The target is the molybdopterin synthase sulfur carrier subunit from Thermoplasmata.

Target sequence: MKVKLRFYSAHREIVGTREMEIEIEEKATIKDVMRKLIERYPGLRELENSTLYSLNHKYAKGDEELKDGDELAIFPPVEGG

Starting antibody Fv, with heavy (HC) and light (LC) chains each numbered sequentially: VH: QVQLLESGAELARPGASVKLSCKASGYNFADYYMQWVRQRPGQGLEWIGAIIPGDGHTRYSQKFKGKATLTADTSSSTASMQLSSLASEDSAVYYCARIIIEEGYWGQGTSVTVSS VL: DIQMTQSPSSLSASLGGKVTITCKANQDISNTLAWYQHKPGKGPRLLIYYASKLDSGISSRFSGSGSGRDYSFSISNLEPEDAATYYCLQVLKMPFTFGGGTKLEIK

The predicted pose of the binder on its target:
């Protein structure tokens, strides 16, 4: 199934792009996706514990299963304005 | 196919500014960082900085802060680098590049010569 | 910043021979290393990414290996067109950093 990823701030700098589409296995969770991303982009490893997620424009914890066509935002904690 | 076409050679006096351009095609220009790299005569490659054209976010090497200013125009798919307060040390070939972990696409390079 | 130490700075080799170039990082870069070929008047050309994977269309005469901080790049069965300057590049994180380069001459 296909999921759209969006990256912000430090995650974007490491991956090199704002967006990508990936194919994932059925029943994959957000954290499964993050694990695959760290394998491809090892620079993300140091960000893993502070990473926040939004699934289809709602905050997510990372245990949620993904569905075909989902949009997943991956970003660091917001710095104060 | 990804292509990066750089602007022509520049001749400048010390203290002037020049603006180099890089026109991209064959990919979604707004979504990928555009990198800038220089090579001074007889020296190796140096990374200058990067810009993501979709929102203008930049990252600079510390050495080039205040020297280089990166911009991008998504309507023309053109990234630009302005070099300010030029000195002889700024004479070099300047490259634009789209670099990610699995790919690297580069322009042909733009020569900048600073002479009195 | 991550520093890359590349050696040798230059070398000369015969047609049909083999050469090896090394890069050492000052920290673990988890194989996020590219090798580039650079000829005068042209932009650098990607040869190897992820320390050991050939880019599309690149001859299998080029190879890369290594892990952690220590990386090697080799060219076998040297041809005249291999005369160039070769660079390693770490792409673990910005600022990206190049090795100092190795100028290869074919005699």
């Amino acid at each position: 199934m296909k999921v759209k990823l969006r990256f912000y701030s430090a995650h974007r700098e490491i991956v090199g792009t704002r967006e990508m589409e990936i194919e994932i296995e059925e029943k994959a969770t957000i954290k499964d996706v993050m694990r695959k991303l760290i394998e491809r982009y090892p620079g993300l490893r140091e960000l893993e514990n502070s990473t926040l997620y939004s699934l289809n424009h709602k905050y997510a914890k990372g245990d949620e299963e993904l569905k075909d066509g989902d949009e997943l935002a991956i970003f660091p904690p917001v710095e104060g304005g | 196919q990804v292509q990066l076409l750089e602007s022509g050679a520049e001749l400048a006096r010390p203290g002037a500014s020049v603006k180099l351009s890089c026109k991209a095609s064959g990919y979604n220009f707004a979504d990928y960082y555009m990198q800038w790299v220089r090579q001074r005569p007889g020296q190796g490659l140096e990374w200058i900085g990067a810009i993501i054209p979709g929102d203008g976010h930049t990252r600079y090497s510390q050495k080039f802060k205040g020297k280089a200013t990166l911009t991008a125009d998504t309507s023309s798919s053109t990234a630009s680098m302005q070099l300010s307060s030029l000195a002889s040390e700024d004479s070099a070939v300047y490259y634009c590049a789209r670099i990610i972990i699995e790919e690297g696409y580069w322009g042909q390079g733009t020569s900048v010569t600073v002479s009195s | 910043d991550i520093q890359m130490t590349q050696s040798p700075s230059s070398l000369s080799a015969s047609l049909g021979g083999k050469v090896t170039i090394t890069c050492k990082a000052n920290q673990d870069i988890s194989n996020t290393l590219a090798w580039y070929q650079h000829k005068p008047g042209k932009g650098p050309r990607l040869l190897i990414y992820y320390a050991s994977k050939l880019d599309s269309g690149i001859s299998s005469r080029f190879s890369g290996s290594g892990s952690g901080r220590d990386y090697s790049f080799s060219i076998s069965n040297l041809e005249p067109e291999d005369a160039a300057t070769y660079y390693c590049l770490q792409v673990l994180k910005m600022p990206f950093t190049f090795g100092g380069g190795t100028k290869l001459e074919i005699k």

Every structure and outcome described here comes from computation, and none reflects a measurement of binding.

The first trial makes HC R59→K in CDR-H2, where the arginine forms a salt bridge with target E13. The variant ranks about level with the starting design, which remains the parent, the best design so far and the base for each new mutation. Lysine keeps the salt bridge, so either positive side chain appears to serve.

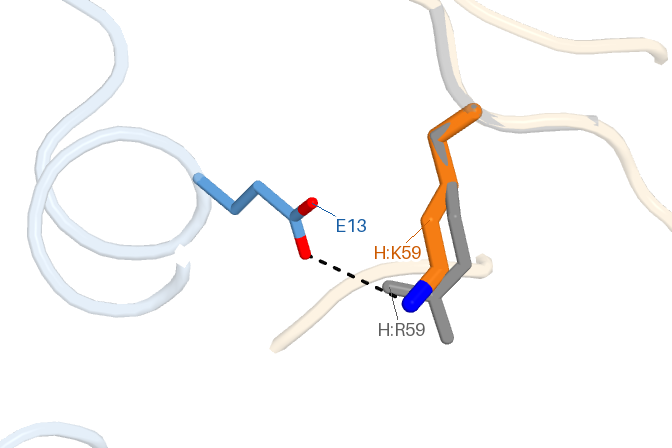
HC R59→K beside target E13, with the old side chain in gray, the new one in orange and target residues in blue. The close-ups each come from a single predicted structure, whose polar contacts are dashed; the text follows the consensus of the predictions, so the two can differ.

HC Y33→K replaces a CDR-H1 tyrosine that lies against target R12, E13 and G16 and shares a main-chain hydrogen bond with the glycine. The result is a far poorer predicted binder, and the tyrosine stays. The variant cannot be placed reliably on the target, so its contacts are unknown. A flexible lysine probably cannot supply the broad surface of the ring, and it would bring positive charge near target R12.

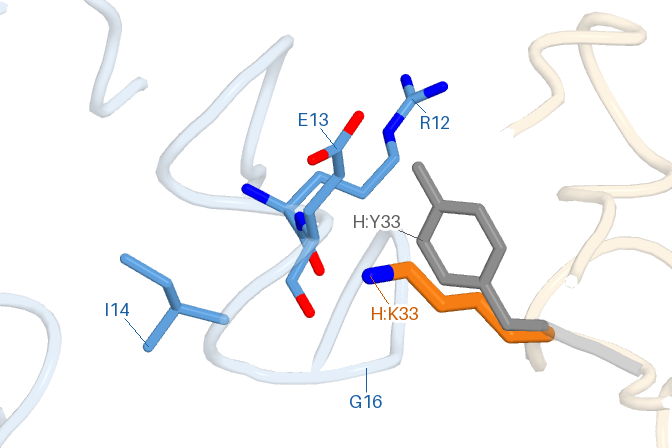
HC Y33→K, laid onto the parent's pose, with target R12, E13, I14 and G16.

In CDR-H2, HC D55→I exchanges an aspartate that is salt-bridged to target R12. It ranks worse and is dropped. Isoleucine only grazes target R12 and R18. Nearby, HC D31 and Y33 gain contacts, while HC A30 loses its backbone hydrogen bond to target R18. The missing charge pair seems to outweigh the gains.

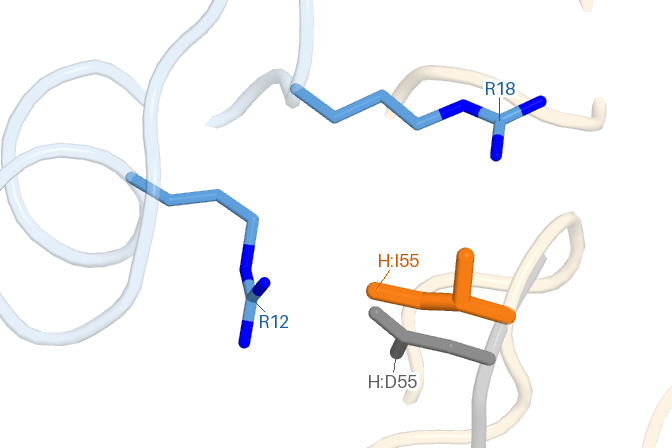
HC D55→I with target R12 and R18.

HC I100→R alters a CDR-H3 isoleucine that rests on target G16. This mutation is expected to enhance affinity, and the variant becomes the parent. Arginine covers target G16 and T17 and hydrogen-bonds to target Y41 and the backbone of V15. Its reach and polar tip likely satisfy groups that isoleucine cannot, enough to offset the like charge of target R40 nearby.

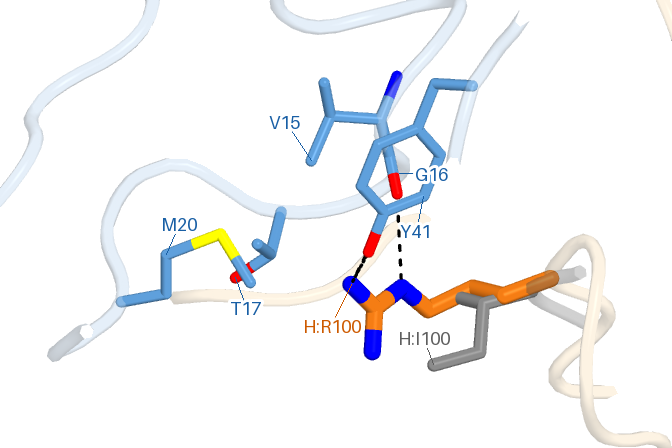
HC I100→R among target V15, G16, T17, M20 and Y41.

On the light chain, LC S30→Y enlarges a CDR-L1 serine that touches target P42. The prediction is essentially unchanged, and serine is retained. The ring reaches target R45 as well as P42, but the added surface brings no evident benefit.

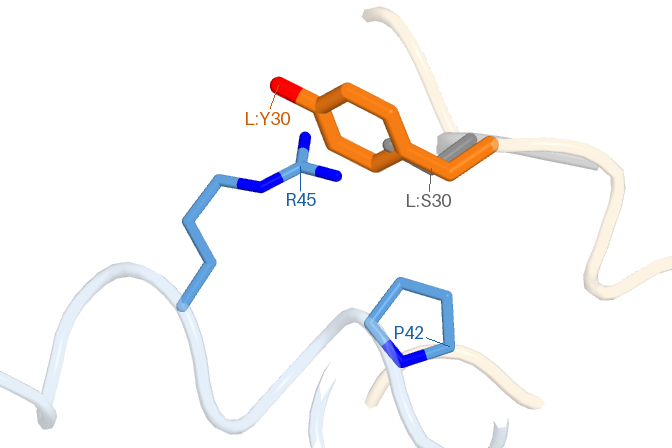
LC S30→Y with target P42 and R45.

LC K93→R changes the CDR-L3 lysine that pairs with target E46. Variant and parent rank about the same, so the parent stands. Arginine makes no persistent contact with the target, which suggests that the lysine's salt bridge contributes little.

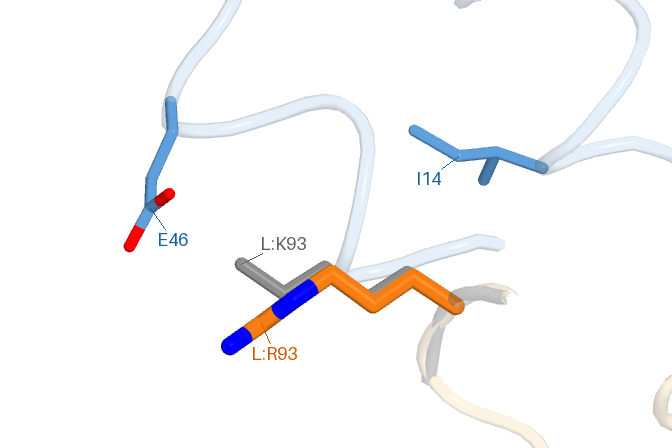
LC K93→R with target I14 and E46.

Back in CDR-H3, HC I101→P replaces an isoleucine that leans on target Y41. It comes out ahead in the prediction and is carried forward alongside HC R100. Proline still meets target Y41, and the neighboring HC E102 now lies against that tyrosine and hydrogen-bonds to it, although LC T32 loses touch with target P42. Because proline restricts the backbone, it may hold the loop in a shape that presents the glutamate better.

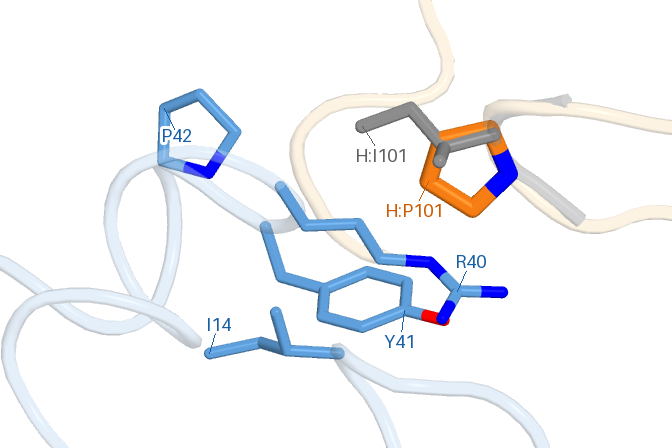
HC I101→P with target I14, R40, Y41 and P42.

LC K93→R is tried on this new parent, where the lysine still bridges to target E46. The ranking hardly moves, and lysine stays. Arginine merely brushes target I14 and E46, again implying that this ion pair is dispensable.

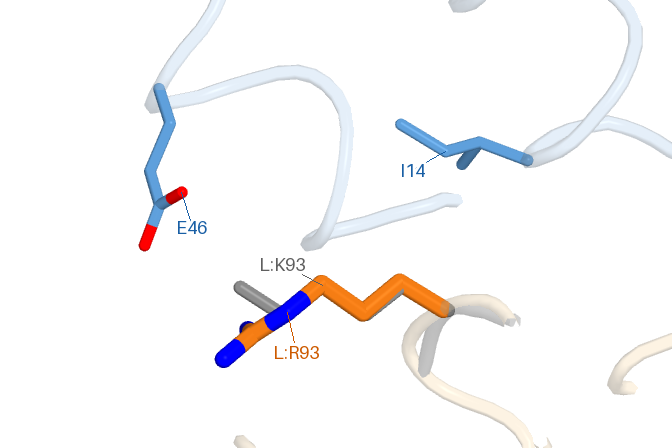
LC K93→R in the HC P101 background, with target I14 and E46.

LC S30→Y also returns, with the serine still against target P42. It comes out level with the parent and is not adopted. This time tyrosine hydrogen-bonds to target R45 besides touching it and P42. Such a bond may gain little over those that both groups could make with water.

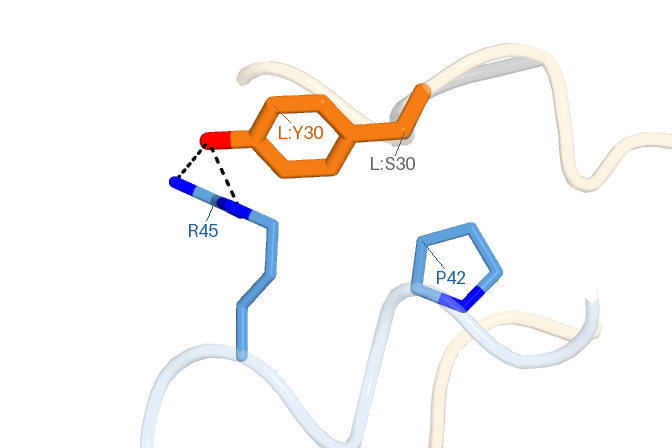
LC S30→Y in the HC P101 background, with target P42 and R45.

HC R100→F puts an aromatic ring in place of the arginine that contacts target G16, sits near R40, and hydrogen-bonds to Y41 and the V15 backbone. The variant ranks far worse and is discarded. Phenylalanine keeps only the contact with target G16. HC E102 also stops lying against target Y41, and HC A30 loses its backbone bond to target R18. As with the original isoleucine, nonpolar bulk appears to be no substitute for arginine's hydrogen bonds.

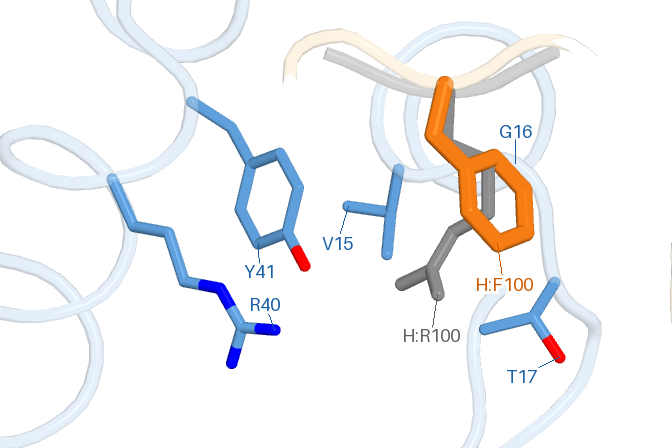
HC R100→F with target V15, G16, T17, R40 and Y41.

In CDR-L3, LC L92→D changes a leucine that sits over target P42 and G43. It is expected to reduce affinity sharply, so leucine remains. Aspartate makes only glancing contact with target I14 and G43. The likely cost is both lost hydrophobic contact and a charge placed beside a proline and a glycine that offer it no countercharge.

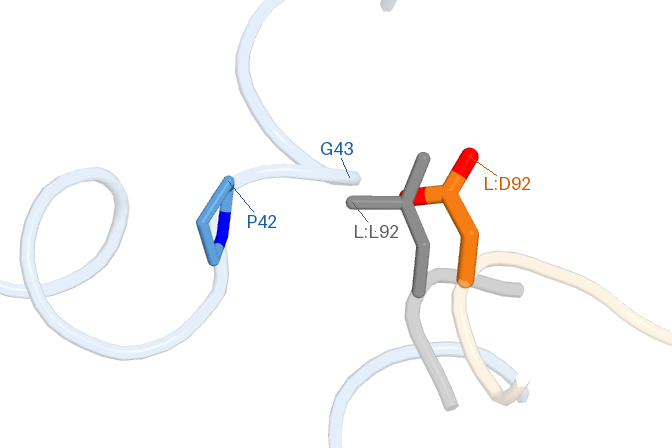
LC L92→D with target P42 and G43.

HC E102→I replaces the CDR-H3 glutamate that forms a salt bridge with target R40 and both touches and hydrogen-bonds to target Y41. The variant comes out behind in the prediction and is set aside. Isoleucine lies against target R40 but keeps none of the polar interactions. The acid may also help by balancing the neighboring positive charges of HC R100 and target R40.

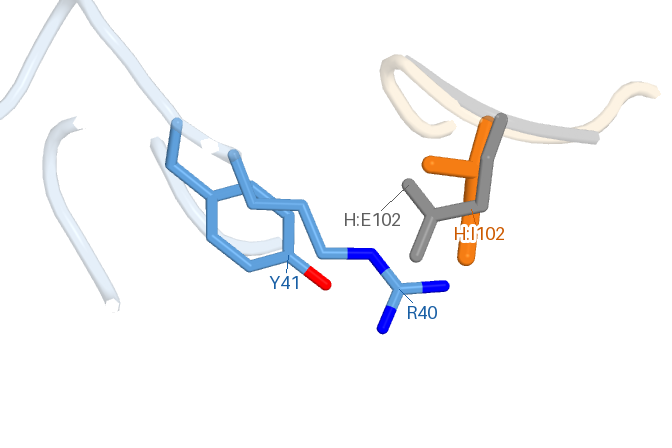
HC E102→I with target R40 and Y41.

Next to it, HC P101→M exchanges the proline that meets target Y41. This is a poorer predicted binder, and proline is kept. Methionine also touches target Y41, and LC T32 regains target P42, but HC E102 loses its hold on the tyrosine. The pattern resembles that with isoleucine, supporting the idea that proline acts through loop shape.

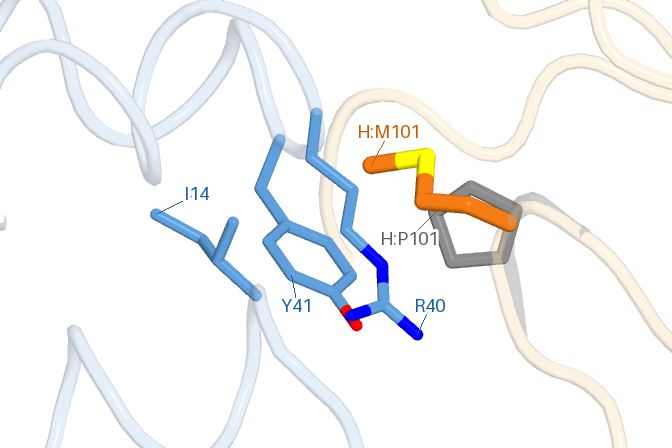
HC P101→M with target I14, R40 and Y41.

LC S30→F places another ring at the CDR-L1 serine beside target P42. Predicted affinity is about the same, and the parent is unchanged. Like tyrosine, phenylalanine extends the contact to target R45. The site seems to accept a ring, with or without a hydroxyl, and to reward neither.

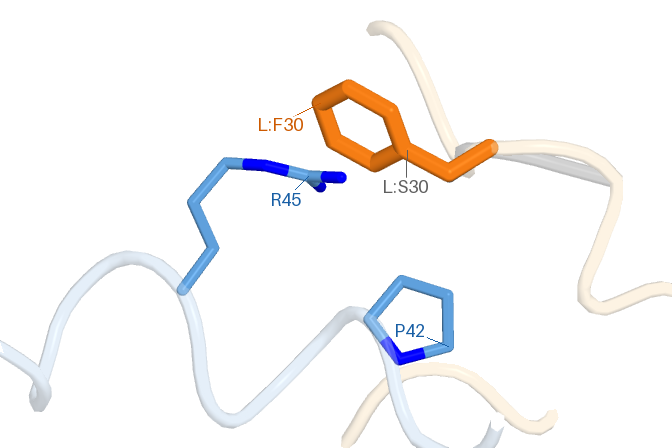
LC S30→F with target P42 and R45.

In CDR-L2, LC Y50→I substitutes for a tyrosine that hydrogen-bonds to the backbone of target R40. It ranks worse, so tyrosine stays. Isoleucine scarcely reaches target R40, and its shorter length and lack of a hydroxyl plausibly account for the decline.

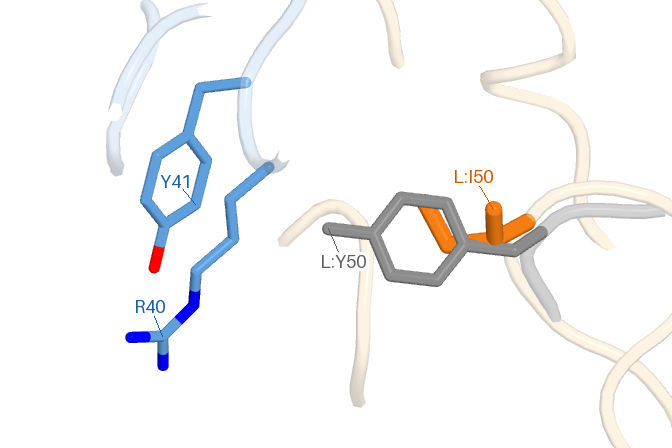
LC Y50→I with target R40 and Y41.

HC R100→P revisits the CDR-H3 arginine that lies on target G16 and bonds to target Y41 and the V15 backbone. The variant falls far behind in the prediction and is rejected. No dependable binding geometry emerges, so contacts cannot explain the result directly. Proline lacks arginine's hydrogen-bond donors, and consecutive prolines may also distort the loop.

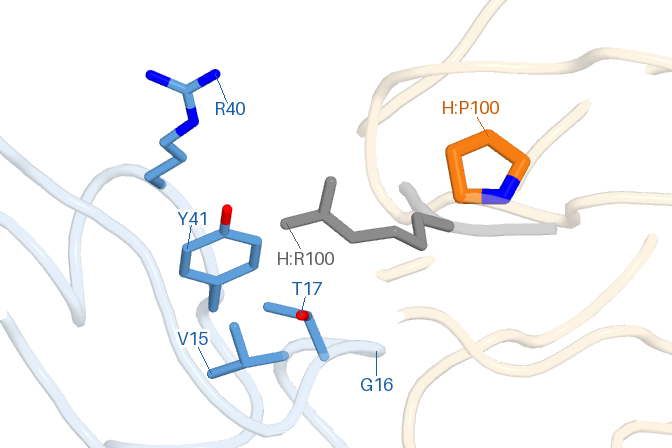
HC R100→P with target V15, G16, T17, R40 and Y41.

HC I52→F changes a CDR-H2 isoleucine that contacts target R12 and R18. The variant is a better predicted binder and becomes the parent. Phenylalanine touches the same arginines, while HC Y33 gains a hydrogen bond to target R12 and HC A30 loses its backbone bond to target R18. Both shifts also accompany the unfavorable HC D55→I, so the ring itself is the likelier source of the gain. An aromatic face can suit arginine through stacking and cation–π attraction, though the contacts do not establish that geometry.

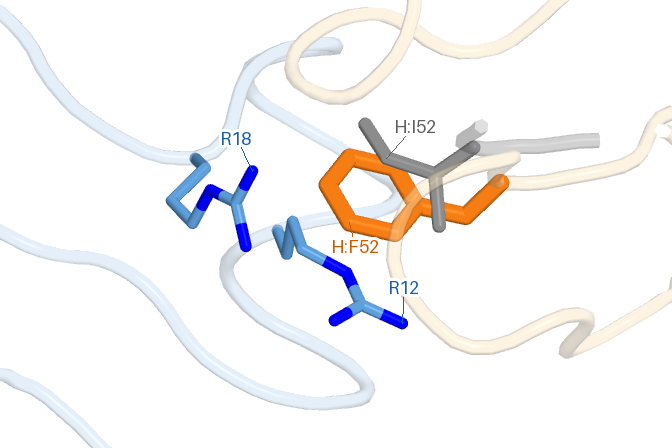
HC I52→F with target R12 and R18.

The best design overall carries HC I52→F/I100→R/I101→P with an unchanged light chain. It ranks far better than the starting design, and its interface is predicted with confidence.

Final sequence: VH: QVQLLESGAELARPGASVKLSCKASGYNFADYYMQWVRQRPGQGLEWIGAIFPGDGHTRYSQKFKGKATLTADTSSSTASMQLSSLASEDSAVYYCARIRPEEGYWGQGTSVTVSS VL: DIQMTQSPSSLSASLGGKVTITCKANQDISNTLAWYQHKPGKGPRLLIYYASKLDSGISSRFSGSGSGRDYSFSISNLEPEDAATYYCLQVLKMPFTFGGGTKLEIK

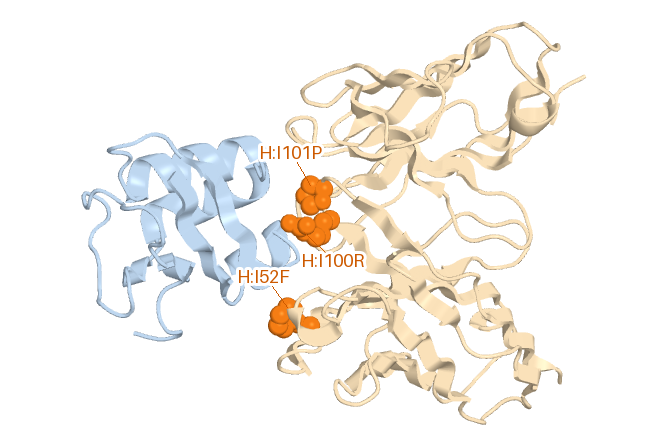
The whole final complex, with the target in pale blue, the binder in pale orange and the side chains that differ from the start as orange spheres.

Against this target, the predictions favor a binder that engages both the stretch from R12 to R18 and the one from R40 to G43. The first is best met by aromatic side chains at HC 33 and HC 52 and an acid at HC 55 to pair with target R12. Opposite target E13, arginine and lysine serve about equally at HC 59. CDR-H3 spans the two stretches, with a long hydrogen-bond donor, arginine, at HC 100, a proline that probably shapes the loop at HC 101, and a glutamate at HC 102 for target R40 and Y41. From the light chain, the predictions favor tyrosine at LC 50 to reach the target R40 backbone and hydrophobic leucine at LC 92 over target P42 and G43.

The changes most to avoid are lysine at HC 33, aspartate at LC 92, and phenylalanine or proline at HC 100. Trading the polar groups at HC 55, HC 102 or LC 50 for isoleucine also carries a predicted cost, as does methionine in place of HC P101. Rings at LC 30 and arginine at LC 93 are tolerated without benefit, so a contact gained or lost in a model need not change the predicted affinity.